The target is a DUF5615 domain-containing protein from Acidobacteriota, and the sequence used here may be a single domain of it.

Target sequence: MRVFLDACIDPRVSEAFSDHEVRTAVELGWQRLKDNALVALLQDQFDVLVTADQGFEHQQNLKTLRFGLLILHVQRNKVEFYRPLFGQMQAAVAQVKPGEVIHIYGTSGAPGIMRRA

The binder is a helical miniprotein of 90 residues, with this starting sequence: SEQARRFIAHLEKLMKVAVEEGMFENPKMMKGGIQVFAAVFKRIEKYLAEHDPKKKEKVKKKREELFKAMEKGDEKKAQKVNEEIVKILQ

Backbone model:
């Protein structure tokens, strides 16, 4: 799977996807791209977009996306808050379909909650 | 052909994004932009190698011109060369 990490995600989250091809907005200098521009650049280039930005889901016509969307909900944007969720992230990336959204919610000291939208 | 129309639409959309997002004023962003364009051209040139090798060679030369203009931040030249590529694909 070709996985893209949005700028709002700690880039060290790429560790969860070592078996995949991973690129980050930070490494490309794309931190300030508008969501519509990012979508256009990702079409046919990536299979999954990983973000913490819930606004993305509401601003885009999901039916037109040729990649899946994974939205992560954590207390802080630090890798320590994502690491308990790595297994769930790996499972979500493997099953998310084009135009589909999977939400993963982190809780302090407990396994995360995964929700399809 | 239908595949050629898809490639054309894709190239035009990518150029519009590159212009509108200020990539020509930001070499780091443009480096990523060129990588996206390169992936599209890989598919275009593979298609043309099978269907029209002379057109493939024309596109390859124009792609090289396009990437040089993008690396220099030369927006007007890049837009012109992209339009020339679109015409070759038609």
């Amino acid at each position: 799977m070709r996985v893209f990490l949005d700028a709002c995600i700690d880039p060290r989250v790429s560790e969860a996807f070592s078996d995949h091809e991973v690129r980050t907005a930070v490494e490309l200098g794309w931190q300030r791209l508008k969501d519509n521009a990012l979508v256009a650049l990702l079409q046919d280039q990536f299979d999954v977009l990983v973000t913490a930005d819930q606004g993305f889901e509401h601003q885009q016509n999901l039916k037109t996306l040729r990649f899946g969307l994974l939205i992560l909900h954590v207390q802080r944007n630090k890798v320590e808050f994502y690491r308990p969720l790595f297994g769930q992230m790996q499972a979500a990336v493997a099953q998310v379909k084009p135009g589909e959204v999977i939400h993963i919610y982190g809780t302090s000291g407990a396994p995360g909650i995964m929700r399809r939208a | 052909s239908e595949q050629a129309r898809r490639f054309i639409a894709h190239l035009e959309k990518l150029m519009k994004v590159a212009v509108e997002e200020g990539m020509f004023e930001n070499p780091k962003m443009m480096k990523g932009g060129i990588q996206v364009f390169a992936a599209v051209f890989k598919r275009i040139e593979k298609y043309l190698a099978e269907h029209d090798p002379k057109k493939k060679e024309k596109v390859k030369k124009k792609r090289e011109e396009l990437f040089k203009a993008m690396e220099k931040g030369d927006e007007k030249k890049a837009q012109k060369v992209n339009e020339e590529i679109v015409k070759i694909l038609q």

The site on the target combines short stretches of helix with neighboring loops. L28, W30, L33, A37, A40 and L41 offer nonpolar surface, accompanied by charged and polar residues such as R23, K34, Q43, D44 and Q45. The binder meets it with helix 1, helix 2 and the loop between them.

All structures and verdicts on binding here come from calculation, not experiment. Each mutant is made from, and compared with, the best design so far, called the reference, and all edits are in the binder.

The first mutant, K to I at position 28 with R to K at position 43, is a poorer predicted binder. Binder K28 hydrogen-bonds to the backbone of target V26 and rests against L28 and G29; isoleucine cannot make that bond and only grazes the other two. The new K43 bonds to the backbone of target D44 but lies near the like-charged target R2. Either edit could carry the cost.

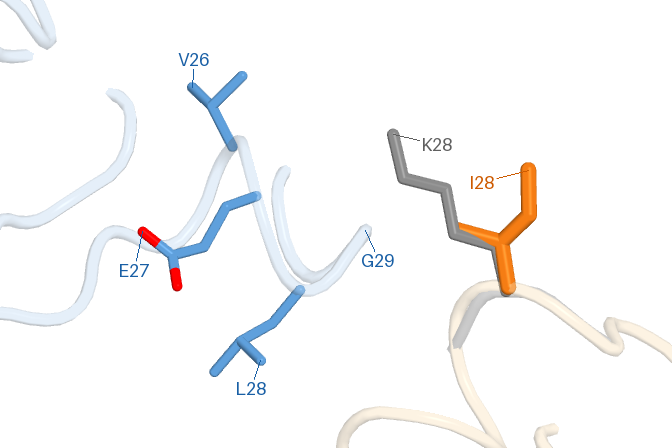
K to I at position 28, with the old side chain in gray, the new one in orange and target V26, E27, L28 and G29 in blue. The close-ups each come from a single predicted structure, whose polar contacts are dashed; the discussion ignores those that don't recur across predictions.

H to K at position 10 with G to I at position 32 is strongly disfavored by the calculation. In the reference, H10 brushes target Q43, D44 and Q45, while G32 just reaches target L28 and W30. The mutant cannot be placed reliably on the target, so there are no new contacts to explain the result.

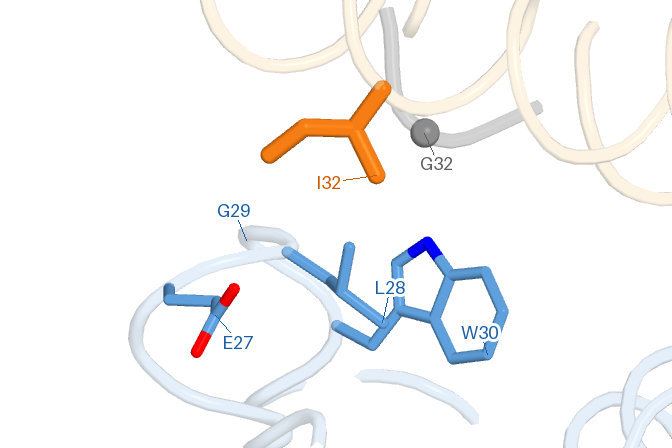
G to I at position 32, beside target E27, L28, G29 and W30.

K to H at position 13 and Q to R at position 35 are together expected to hurt greatly. Histidine keeps little of the lysine's contact with target A40, and arginine replaces a hydrogen bond to target R23 with a nearby like charge, which probably repels. Binder E21 also loses its hold on target K34. A new salt bridge from binder R43 to target D44 does not compensate.

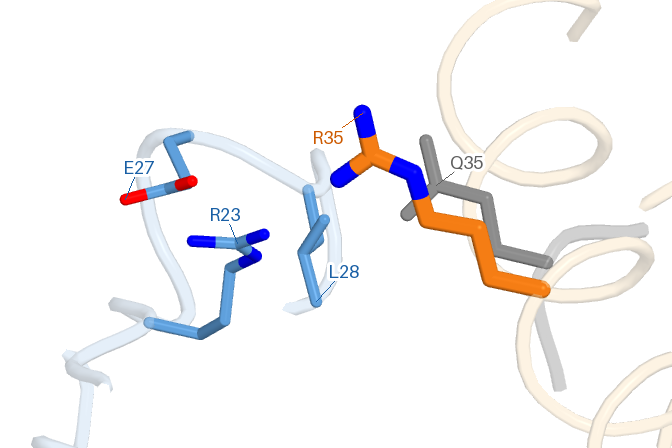
Q to R at position 35, with target R23, E27 and L28.

Combining V to P at position 36 with A to L at position 39 gives a much poorer predicted binder. Binder V36 sits against target W30, L41 and Q45, whereas A39 only skims Q45. No dependable arrangement emerges for the mutant. Proline lacks a backbone NH and may distort helix 2, though the larger leucine could also contribute.

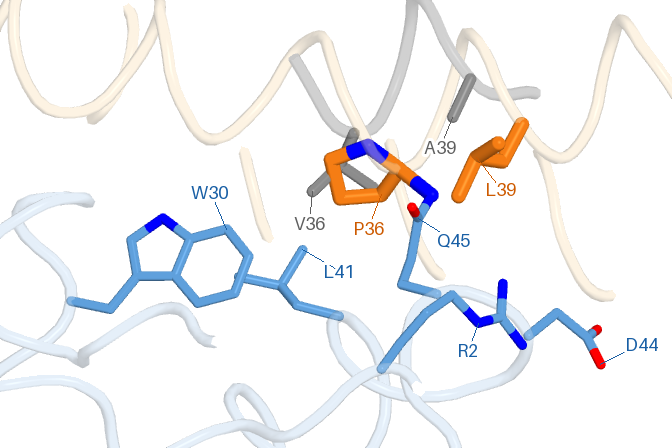
V to P at position 36 and A to L at position 39, near target W30, L41 and Q45.

The calculation heavily disfavors M to F at position 29 with R to Y at position 43. Binder M29 lies against target W30 and L33 and hydrogen-bonds to W30 through its own backbone; R43 makes slight contact with target D44 and Q45. With both replaced, the binder's position is uncertain. A rigid ring may fit less well than flexible methionine, but the two edits cannot be separated.

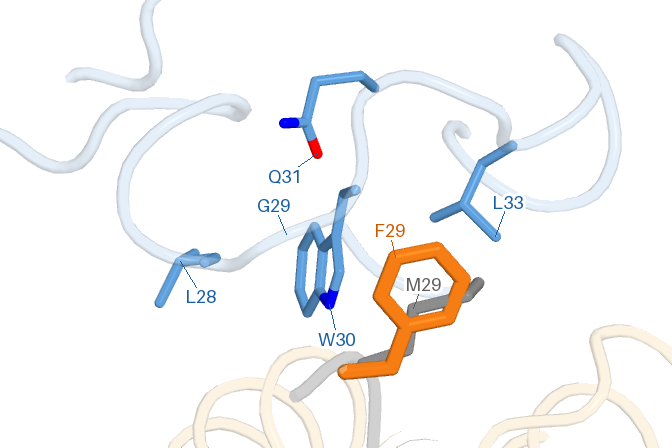
M to F at position 29, among target G29, W30, Q31 and L33.

V to D at position 17 with M to K at position 29 is expected to hurt badly. Binder V17 covers target A37 and L41, and M29 covers target W30 and L33. Both edits bring charge to nonpolar surface, and the cost of stripping water from those charges may be why no convincing complex is modelled.

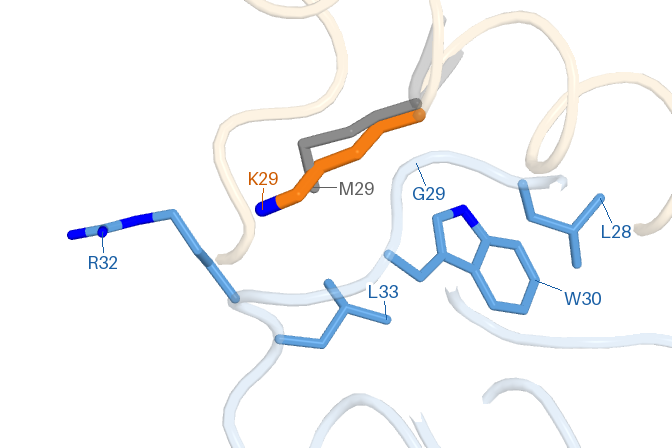
M to K at position 29, overlaid on the reference pose, with target W30, R32 and L33.

With E to D at position 21 and M to S at position 29, the design is a far poorer predicted binder. Binder E21 stretches along target L33, K34 and A37 and hydrogen-bonds to the K34 backbone. Aspartate is shorter, and serine has little of methionine's nonpolar bulk. Both plausibly fall short of their partners, although the mutant's placement is too doubtful to show it.

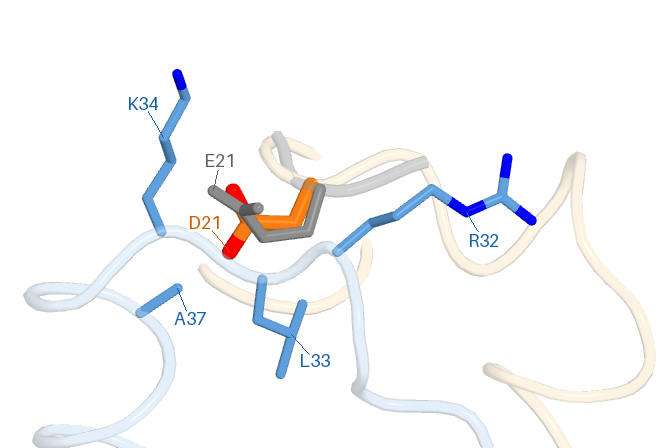
E to D at position 21, facing target R32, L33, K34 and A37.

V to Y at position 17 plus Q to K at position 35 is sharply disfavored, and the model finds no trustworthy fit. Tyrosine may be too large for the spot valine fills against target A37 and L41. Lysine would put a positive charge where glutamine hydrogen-bonds to target R23, much as arginine does in the earlier mutant.

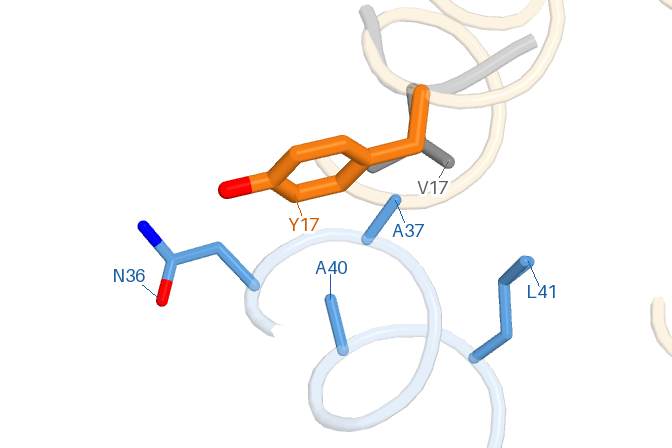
V to Y at position 17, with target N36, A37, A40 and L41.

A much poorer predicted binder results from V to N at position 17 with V to A at position 36. Both binder valines contact target L41, one from each helix. Making one polar and the other smaller probably thins the hydrophobic contact on both sides, though no reliable structure is available to confirm this.

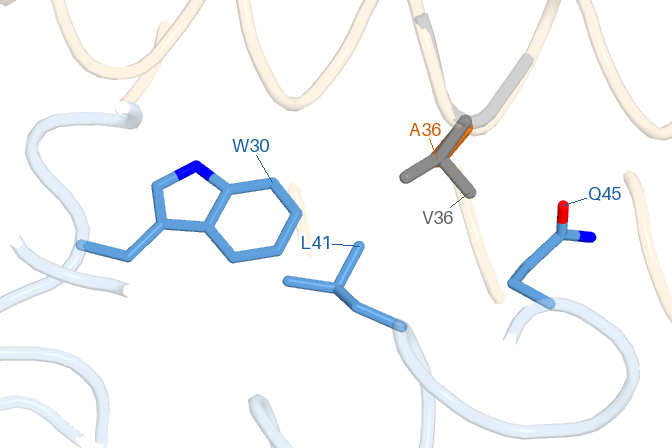
V to A at position 36, superimposed on the reference pose, with target W30, L41 and Q45.

M to R at position 29 with G to V at position 32 is expected to hurt severely. Both original residues meet target W30, the methionine closely and the glycine lightly. The mutant has no well-defined placement; added charge and branched bulk beside the tryptophan are both possible causes.

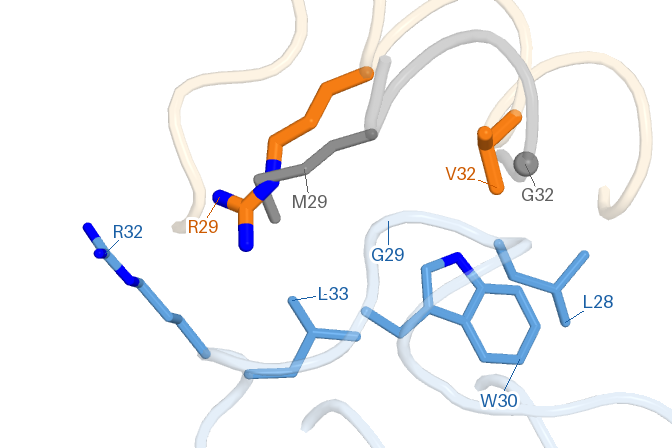
M to R at position 29 and G to V at position 32, around target L28, W30 and L33.

G to M at position 32 with R to L at position 43 is disfavored by a wide margin. The reference has only glancing contacts here, from G32 to target L28 and W30 and from R43 to target D44 and Q45. These do not explain why the mutant fails to settle on the target.

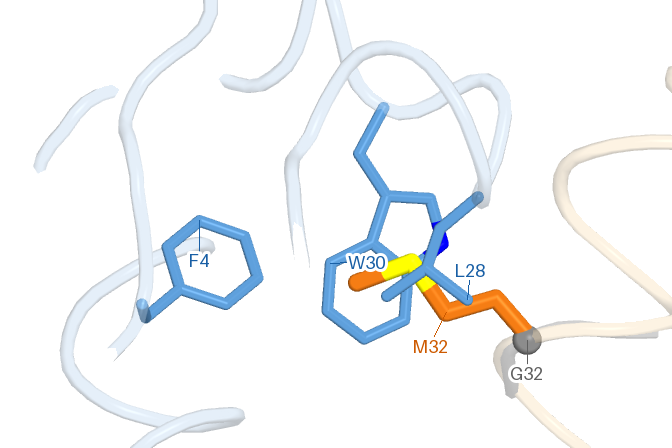
G to M at position 32, set on the reference pose, with target F4, L28 and W30.

E to D at position 2 with M to K at position 29 makes a far poorer predicted binder. Neither residue at position 2 keeps contact with the target. K29 retains the backbone hydrogen bond to target W30 but gives up methionine's packing against W30 and L33, and the bonds from binder E21 to target K34 and binder Q35 to target R23 disappear. Position 29 is the likelier cause, suggesting that its backbone bond alone is not enough.

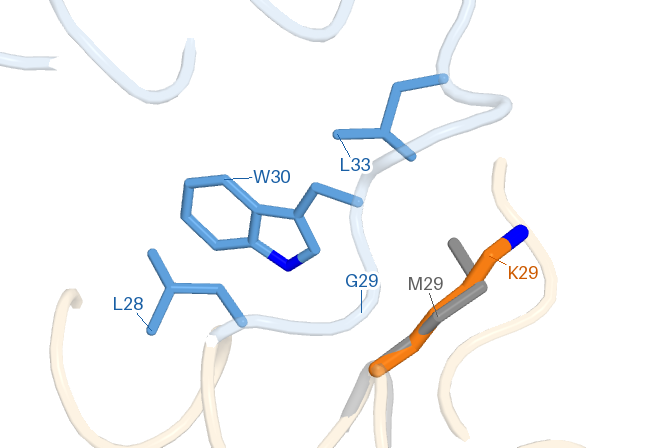
M to K at position 29, next to target L28, G29, W30 and L33.

M to F at position 23 with K to G at position 31 is favored by the calculation. In the binder's loop, phenylalanine keeps methionine's contacts with target W30 and L41 and adds L33, while binder M29 cedes its packing against L33 and V36 its packing against W30. Position 31 has no lasting target contact before or after. The ring plausibly fills this nonpolar patch better, although the glycine may contribute indirectly. Both edits carry forward in the new reference.

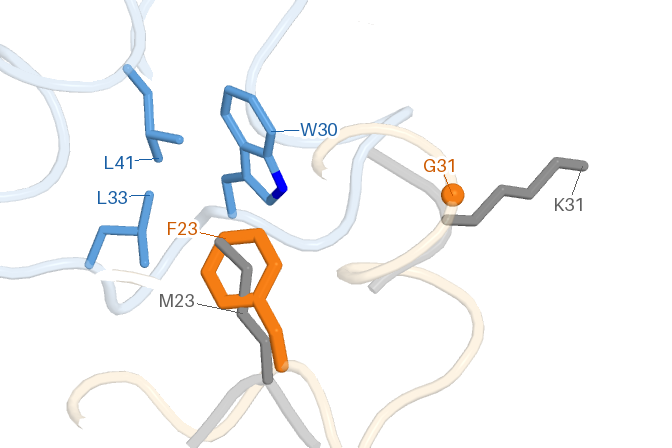
M to F at position 23 and K to G at position 31, with target W30, L33 and L41.

V to T at position 36 with A to Q at position 39 is expected to hurt considerably. Binder V36 now rests against target L41 and Q45, and A39 lightly meets Q45. Threonine keeps valine's shape but trades a methyl for a hydroxyl, which may suit L41 poorly. The mutant's pose is unresolved, and the glutamine may share the blame.

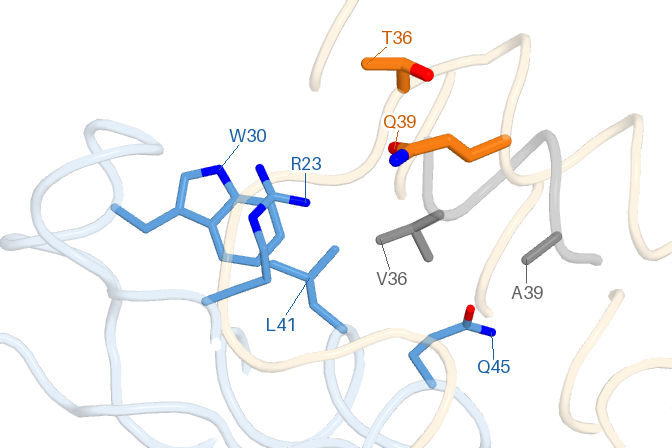
V to T at position 36 and A to Q at position 39, overlaid on the reference pose, near target W30, L41 and Q45.

The calculation strongly disfavors V to E at position 17 with F to Y at position 23, and yields no credible complex. Glutamate would bring a charge to target A37 and L41, and tyrosine a hydroxyl to target W30, L33 and L41. Every replacement of binder V17 so far fares badly, though always alongside a second edit.

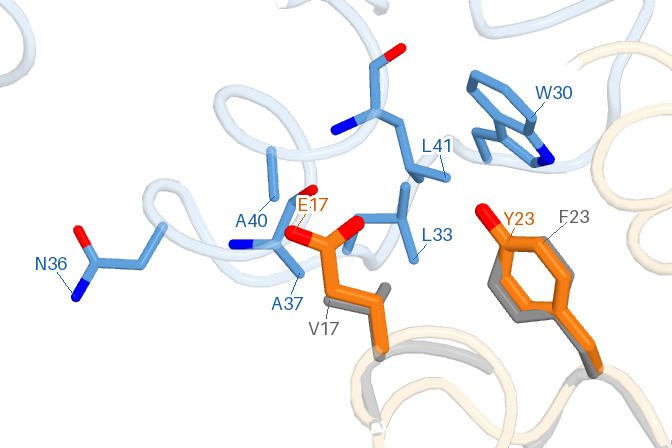
V to E at position 17 and F to Y at position 23, with target W30, L33, A37 and L41.

R to K at position 43 with K to R at position 87 leaves predicted binding about the same. Both edits conserve charge. K43 touches target D44 more lightly than the arginine does, and position 87, on helix 4, has no consistent target contact either way. The reference is unchanged.

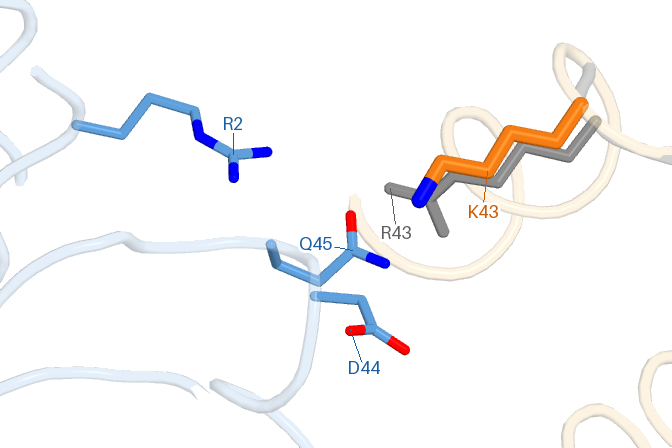
R to K at position 43, beside target R2, D44 and Q45.

H to R at position 10 with R to K at position 43 is expected to help. Where histidine only brushes target Q43 and D44, arginine hydrogen-bonds to the backbones of target A40 and Q43. It also comes near the positive target R66, and binder L14 loses its packing against target L41. K43 again only grazes target D44, and since it looks neutral in the previous mutant, the gain probably comes from R10 and its long reach to backbone carbonyls. This mutant, with both edits, becomes the reference.

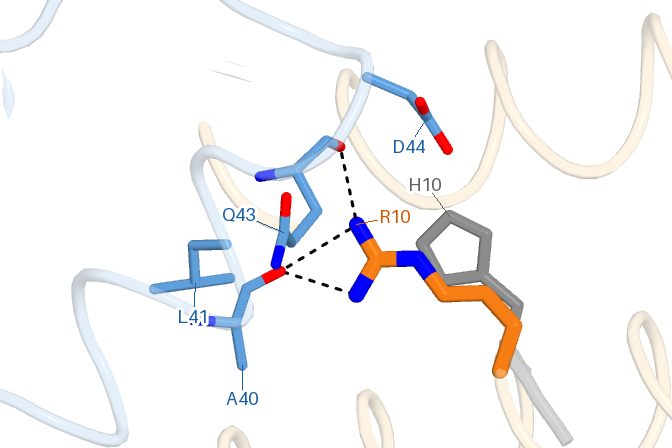
H to R at position 10, with target A40, L41, Q43 and D44.

K to R at position 13 with E to D at position 21 gives a much poorer predicted binder. R13 lies against target A40 as lysine does. D21, one methylene shorter than glutamate, keeps target L33 but loses K34, A37 and the backbone hydrogen bond, which makes lost reach the likely explanation. Restored packing of binder L14 and M29, against target L41 and L33 respectively, does not offset it.

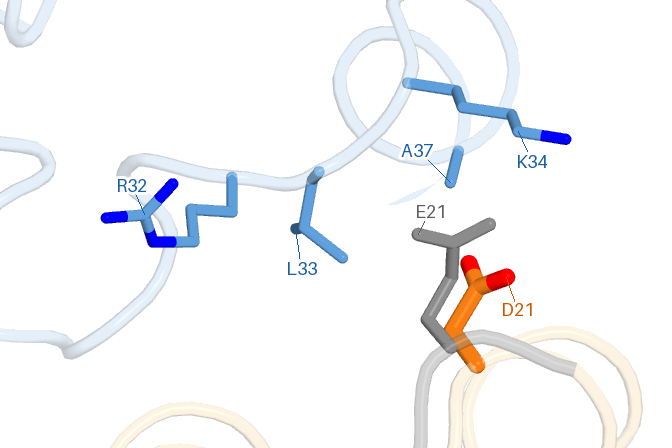
E to D at position 21, alongside target R32, L33, K34 and A37.

G to F at position 32 with V to L at position 36 is disfavored by the calculation. Where glycine makes only faint contact, F32 presses against target R23, L28, W30 and F46. L36 keeps target L41 and Q45, adds W30 and hydrogen-bonds to Q45 through its own backbone, and binder R10 gains a bond to the target's L41 backbone. The contacts do not explain the outcome: touching more of the target does not ensure a better prediction.

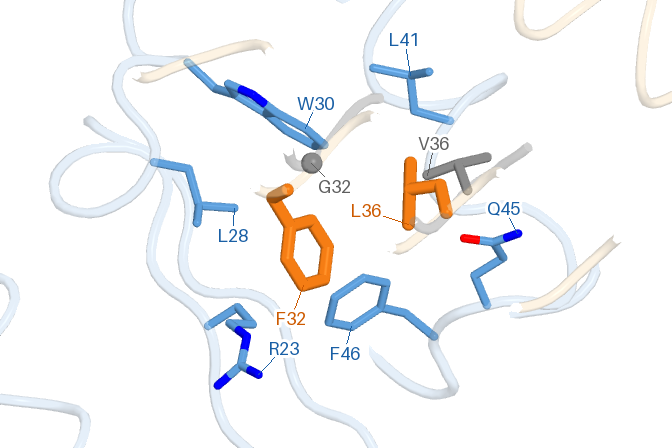
G to F at position 32 and V to L at position 36, among target R23, L28, W30, L41, Q45 and F46.

The best design overall carries H to R at position 10, M to F at position 23, K to G at position 31 and R to K at position 43. It is a far better predicted binder than the start, and its interface is modelled with confidence.

Final sequence: SEQARRFIARLEKLMKVAVEEGFFENPKMMGGGIQVFAAVFKKIEKYLAEHDPKKKEKVKKKREELFKAMEKGDEKKAQKVNEEIVKILQ

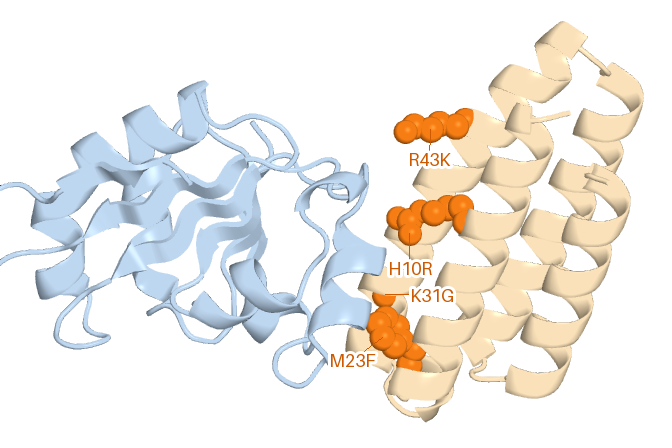
The whole final complex, with the target in pale blue, the binder in pale orange and the side chains that differ from the start as orange spheres.

For this target, the predictions favor a closely fitted nonpolar center: binder F23 across target W30, L33 and L41, binder M29 against target W30, and valines at binder positions 17 and 36 flanking target L41. Around it, they favor long side chains that hydrogen-bond to the target's backbone, with binder R10 reaching A40 and Q43, binder E21 reaching K34 and binder K28 reaching V26. Binder K13 adds contact with target A40, and position 43 appears to accept lysine or arginine.

Because the edits come in pairs, what to avoid is partly inference. The predictions argue against charged or polar replacements in the nonpolar center, aromatic rings at binder positions 17 and 29, a shorter acid at 21, a positive charge at 35 beside target R23, and proline at 36. They also favor keeping glycine at binder position 32, since every mutant with a larger residue there is disfavored, even the one that gains contacts.